# Mutating a minibinder against a Euplotes crassus glutaredoxin domain

A loop tyrosine stands out at this site on the glutaredoxin domain-containing protein of Euplotes crassus, just ahead of a helix bearing a proline and a phenylalanine. A 92-residue minibinder meets the site mainly through its third and fourth helices.

Target: MGCTFSQDSSGSPSKGMMKSSVDELIDTNPVMIFSKSYCPFCNKAKQLLSKLNVRYKSIELDQVREGTRMQSLLRAKSGQSTVPNIYINKQHIGGSDDLERKFHTKELHALLDQAGVSHS

Starting binder: QQQQQQLQRVFLRLFENRNPSAAFAALREAARRILRENGADFEEFERQLEQLLARVGSLSEEDAEEAFDSMLDYFFRLLRRARQRQQQQQQQ

The predicted pose of the binder on its target:
Amino acid sequence: MGCTFSQDSSGSPSKGMMKSSVDELIDTNPVMIFSKSYCPFCNKAKQLLSKLNVRYKSIELDQVREGTRMQSLLRAKSGQSTVPNIYINKQHIGGSDDLERKFHTKELHALLDQAGVSHS
Amino acid sequence: QQQQQQLQRVFLRLFENRNPSAAFAALREAARRILRENGADFEEFERQLEQLLARVGSLSEEDAEEAFDSMLDYFFRLLRRARQRQQQQQQQ
């Protein structure tokens, strides 16, 4: 049973919906990259999005205290334990190869349009 | 193929002997020769490696090992893509 920020003031834990830091980042950032600072595949994913003038949020799991826990939560949520782990419009895209494939098939442009994200 | 597996074994042995600097240097030299011989983008590999090496001293041993593995995977990905382009050109 995990800790949550619950509005329940009683001494009993509440079963209300709890957002993890992973869920909050995904929900509040139309383009979200979970990354590690030394990963060349992460850099390639960022370069692709930057080339398209896409504004994205990234978090470097090797540089944050909760990074290992966030990676475990991402594995449970997405089935993917590797970085980059990319979400667009709250949808799990996958890693660098998945992003690049969607770019070459024009699916990425459609996803960004649906998300209301400006791009080239 | 067998070259990829042989290279992986060489690099793993260098890293396991607690000589990460030698392992990264060996990978750079192999990448310079092999990527260029296959028309792959060694300059892109070198840019990624330089960014990693600037940070490797601040990484834990576990993260440094993961960083090395990631660069090795990236080397083979660049090589694989270059070979695929060459095969597509030969079919035209």

Every structure here is a computer model, and every binding outcome is predicted rather than measured. Each mutation is made in the binder and compared with the running best, initially the starting design.

## 1. M71A

Q: Met71, in helix 4, packs on target Pro40. Is the M71A mutant predicted to outperform the running best at binding?

A: No, it underperforms badly, and no reliable pose emerges. Alanine is probably too short to cover the proline's nonpolar ring.

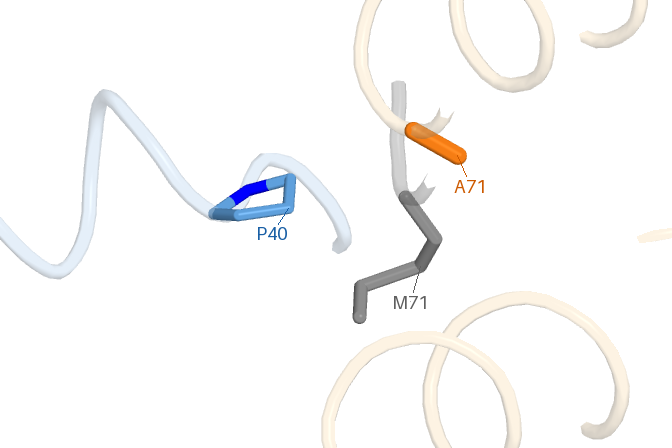
M71A beside target Pro40, with the old side chain gray, the new one orange and target residues blue. Throughout, dashed lines are the polar contacts of just the one model drawn; the text goes by what most predictions agree on, which may be fewer bonds.

## 2. E44K

Q: Glu44, in helix 3, only grazes target Lys44 and Gln47. Does E44K improve or worsen predicted binding?

A: It worsens it greatly, leaving the binder's placement uncertain. Even with so little contact, a new positive charge near the target's lysine may be repelled.

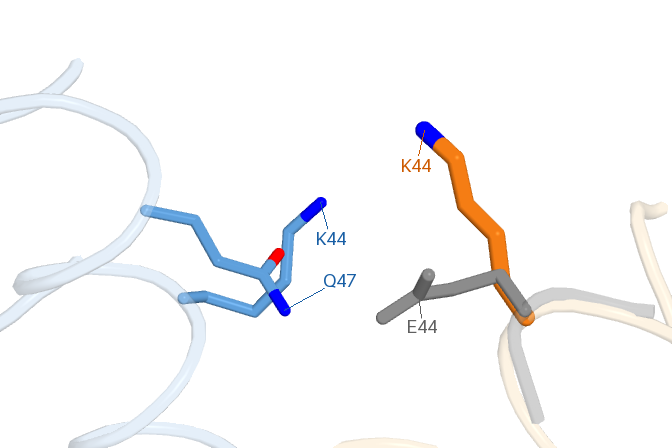
E44K laid onto the earlier pose, with target Lys44 and Gln47.

## 3. L59F

Q: Leu59, in the loop between helices 3 and 4, rests against target Tyr38. In the model, does L59F tighten or loosen the complex?

A: Neither; it holds about as well. Phenylalanine also packs on Tyr38, while binder Gln51 loses its hydrogen bond to target Asn43. Either hydrophobic side chain seems adequate, and leucine stays.

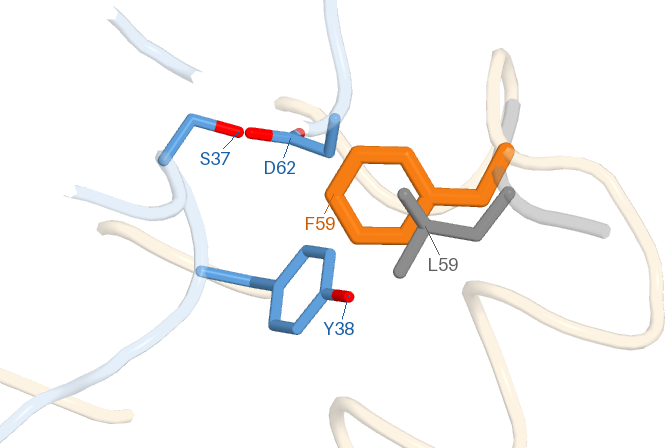
L59F with target Ser37, Tyr38 and Asp62.

## 4. S70E

Q: Ser70, in helix 4, lightly touches target Pro40 and Phe41. If the binder carried S70E, would predicted binding get stronger?

A: No, it would weaken sharply, with no dependable pose. There is probably little room for a larger side chain against these rings.

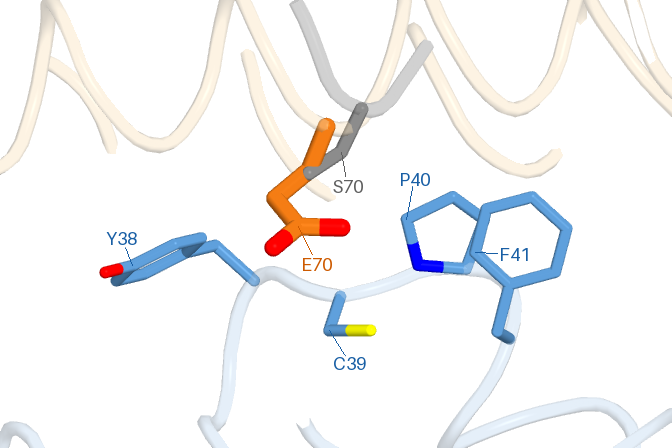
S70E with target Tyr38, Cys39, Pro40 and Phe41.

## 5. Q48V

Q: Gln48, in helix 3, packs on target Pro40 and Asn43 and hydrogen-bonds to the latter. Should Q48V go into the affinity-maturation round?

A: No; it is predicted to undermine binding severely. Valine keeps Pro40 but loses Asn43, and new packing between binder Arg77 and target Asp97 does not compensate. Glutamine's reach and amide likely both matter.

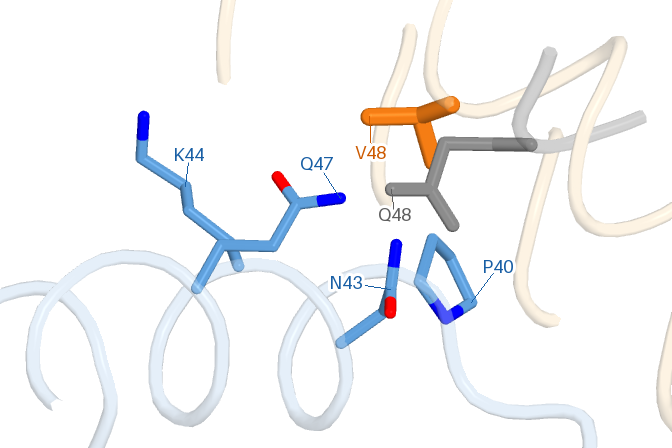
Q48V with target Pro40, Asn43, Lys44 and Gln47.

## 6. D69E

Q: Asp69, in helix 4, has no lasting contact with the target. Is the D69E mutant expected to outperform the running best?

A: Yes, it does, and becomes the running best. Glutamate makes no steady contact either, so the interface does not explain the gain. Its greater preference for helices might help.

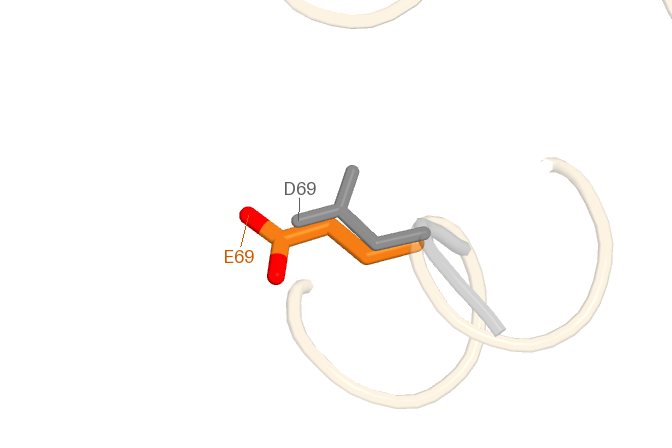
D69E, with no target residue near enough to draw.

## 7. L52A

Q: Leu52, in helix 3, lies against target Tyr38. Does L52A improve or worsen modelled binding?

A: It improves it, and joins D69E in the running best. Alanine just brushes Tyr38, but binder Gln48 gains packing on target Asn43, and binder Gln51 a hydrogen bond to the backbone of target Ser37. Removing bulk may let helix 3 settle more snugly.

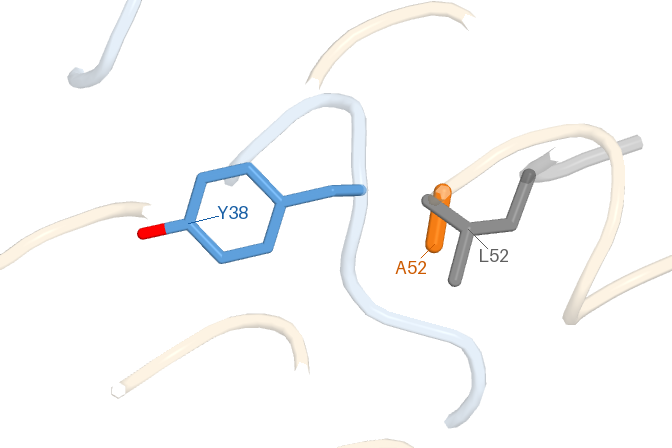
L52A beside target Tyr38.

## 8. Y74F

Q: Tyr74, in helix 4, packs on target Pro40, Phe41 and Lys44. In the model, does Y74F tighten or loosen the complex?

A: It loosens it markedly. Phenylalanine retains Pro40 and Phe41 but not Lys44. Only the hydroxyl is removed, so that polar tip seems important, perhaps for reaching the lysine.

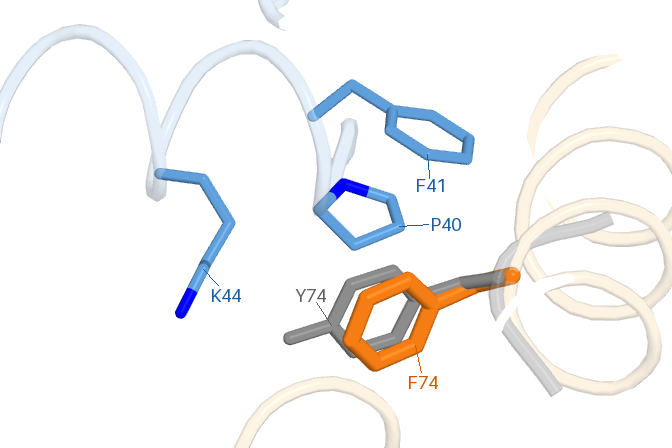
Y74F with target Pro40, Phe41 and Lys44.

## 9. L14A

Q: Leu14, in helix 1, makes no steady target contact. With L14A, would predicted binding get stronger?

A: No, it would stay about the same. Alanine also lies off the interface, which may explain the indifference, although binder Arg55 gains a hydrogen bond to the backbone of target Asp62. Leucine stays.

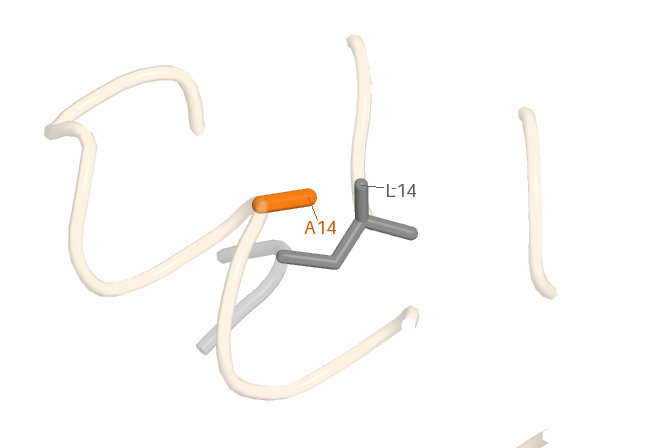
L14A, with no target residue close enough to show.

## 10. M71N

Q: Met71 covers target Pro40 from helix 4. Should M71N go into the affinity-maturation round?

A: No; it is predicted to weaken binding. Asparagine still packs on Pro40 and adds a hydrogen bond to the backbone of target Tyr38. However, binder Gln51 loses its bond to target Ser37, binder Arg55 its packing there, and binder Arg77 its salt bridge to target Glu100. Together with M71A, this suggests a need for a long, nonpolar side chain.

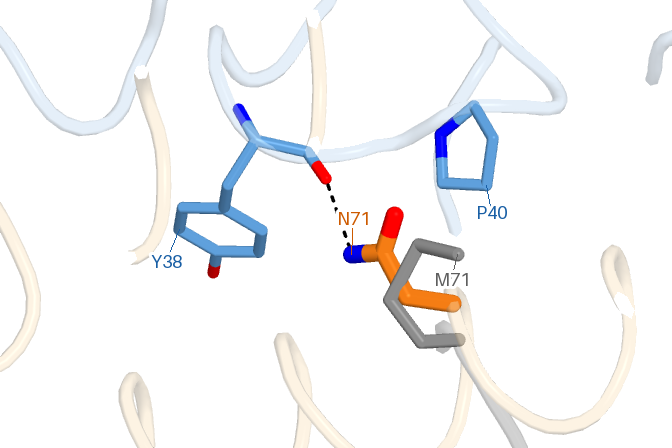
M71N with target Tyr38 and Pro40.

## 11. S70V

Q: Ser70, in helix 4, skims target Pro40 and Phe41. Is the S70V mutant predicted to outperform the running best?

A: No, it falls far short. Valine packs on target Tyr38 and Pro40, but the salt bridge from binder Arg77 to target Glu100 disappears. Since charged and nonpolar replacements both fare poorly, added bulk is the likely problem.

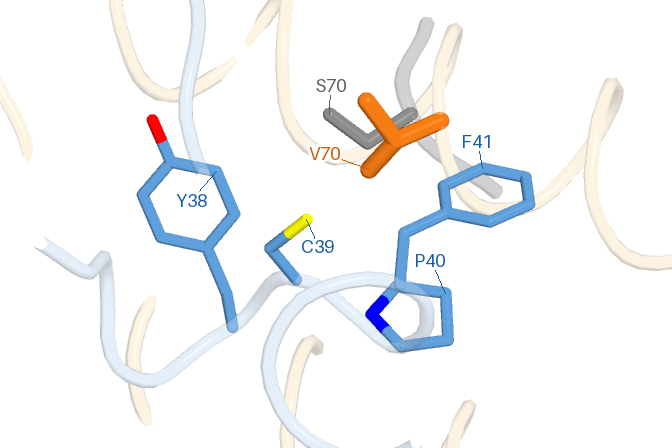
S70V with target Tyr38, Cys39, Pro40 and Phe41.

## 12. Y74L

Q: From helix 4, Tyr74 spans target Pro40, Phe41 and Lys44. Does Y74L improve or worsen predicted binding?

A: It worsens it greatly, and the model finds no convincing pose. Leucine lacks both ring and hydroxyl, so hydrophobicity alone appears insufficient.

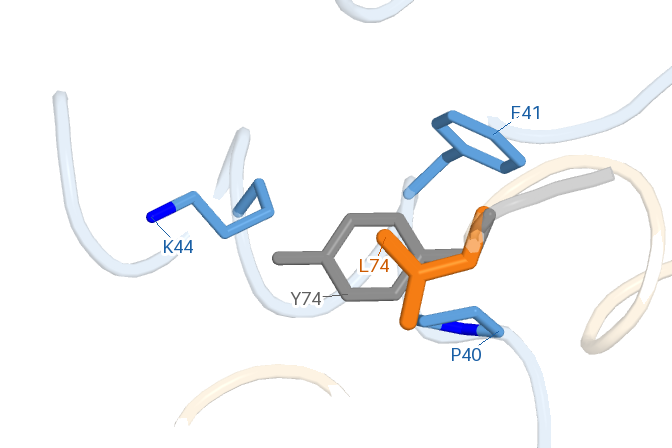
Y74L laid onto the earlier pose, with target Pro40, Phe41 and Lys44.

## 13. Q51I

Q: Gln51, in helix 3, hydrogen-bonds to target Asn43 and the backbone of target Ser37. In the model, does Q51I tighten or loosen the complex?

A: Neither; it holds about equally well. Isoleucine hardly touches those residues, while binder Asp63 gains a salt bridge to target Lys36. The hydrogen bonds may be dispensable, or the new bridge may offset their loss. Glutamine stays.

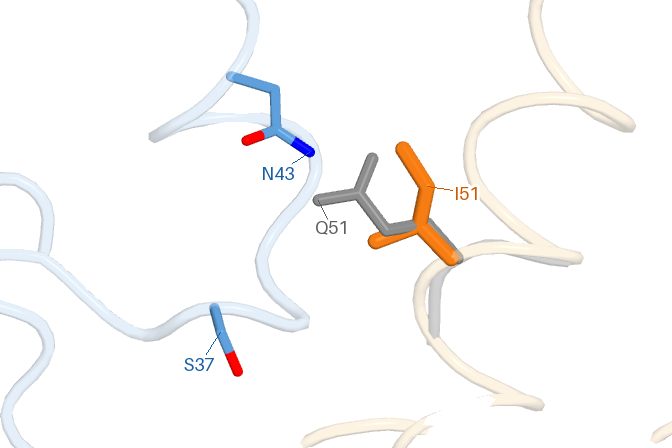
Q51I with target Ser37 and Asn43.

## 14. R81E

Q: Arg81, in helix 4, forms a salt bridge with target Glu100. If the binder carried R81E, would predicted binding get stronger?

A: No, it would change little. Glutamate pairs with target Lys44 instead. Binder Tyr74 stops packing on that lysine, and binder Arg77 sits near its like charge and loses target Glu100. The new pairing may balance these costs, and arginine stays.

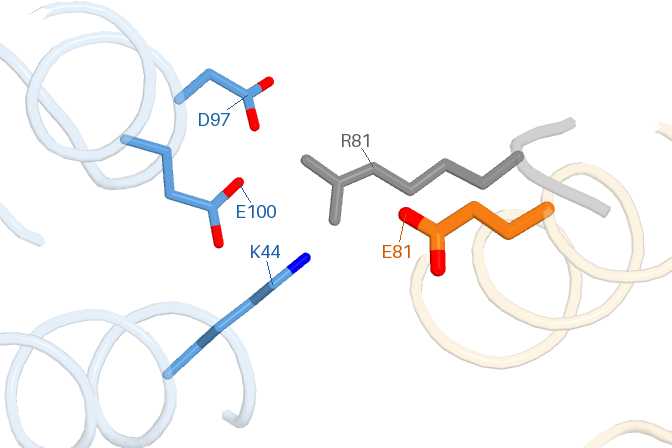
R81E with target Lys44, Asp97 and Glu100.

## 15. A67D

Q: Ala67, in helix 4, sits against target Tyr38. Should A67D go into the affinity-maturation round?

A: No; predicted binding suffers heavily, with no trustworthy pose. Aspartate probably crowds the ring and buries a charge where a methyl group fits.

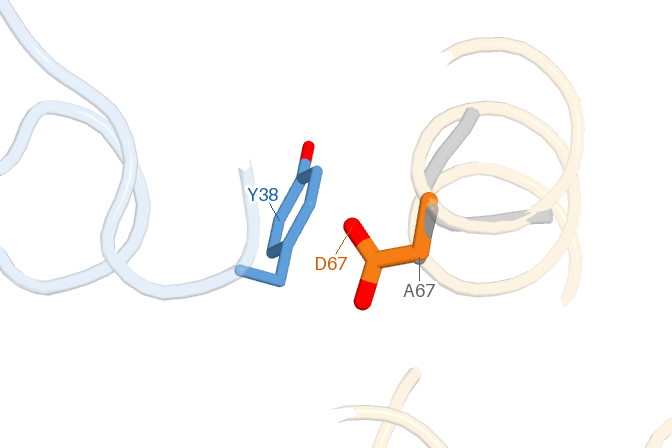
A67D laid onto the earlier pose, beside target Tyr38.

## 16. Y74W

Q: Tyr74, in helix 4, contacts target Pro40, Phe41 and Lys44. Is the Y74W mutant expected to outperform the running best?

A: No, it underperforms by a wide margin and cannot be placed with confidence. Tryptophan is aromatic, but wider and without a hydroxyl. All the replacements point toward a need for tyrosine's particular shape and polar tip.

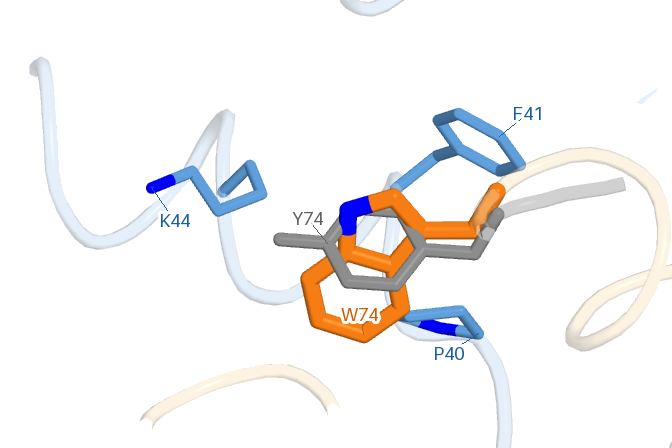
Y74W laid onto the earlier pose, with target Pro40, Phe41 and Lys44.

## What this target wants

The overall best design carries D69E and L52A. It is predicted to bind far better than the starting design, with a confidently modelled interface.

Final binder: QQQQQQLQRVFLRLFENRNPSAAFAALREAARRILRENGADFEEFERQLEQALARVGSLSEEDAEEAFESMLDYFFRLLRRARQRQQQQQQQ

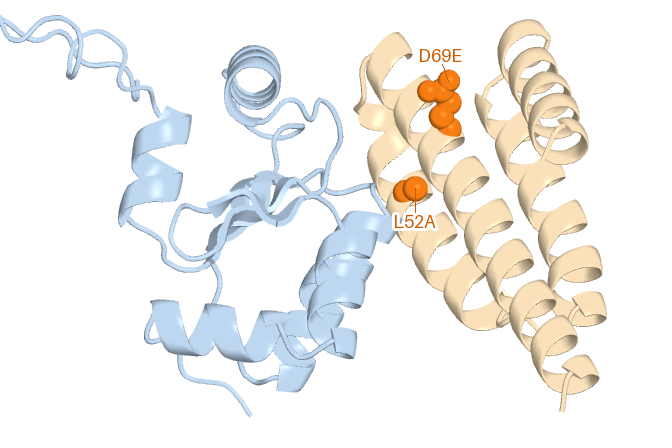
The final complex, with the target pale blue, the binder pale orange and the side chains changed from the start as orange spheres.

The predictions favor a close fit around target Tyr38, Pro40 and Phe41. On the binder, that means tyrosine at 74, long nonpolar methionine at 71, small residues at 52, 67 and 70, and glutamine at 48 to reach target Asn43. Glutamate is preferred to aspartate at 69, for reasons that remain unclear.

Salt bridges surround this center: binder Arg55 with target Asp62, binder Glu66 with target Lys36, and binder Arg77 with target Asp97 and Glu100. These positions were not mutated, so their importance is untested. Binder positions 14, 51, 59 and 81 tolerate the substitutions tried.

The models argue against enlarging binder Ser70, shortening Met71, replacing Tyr74, or putting valine at 48, aspartate at 67 or lysine at 44.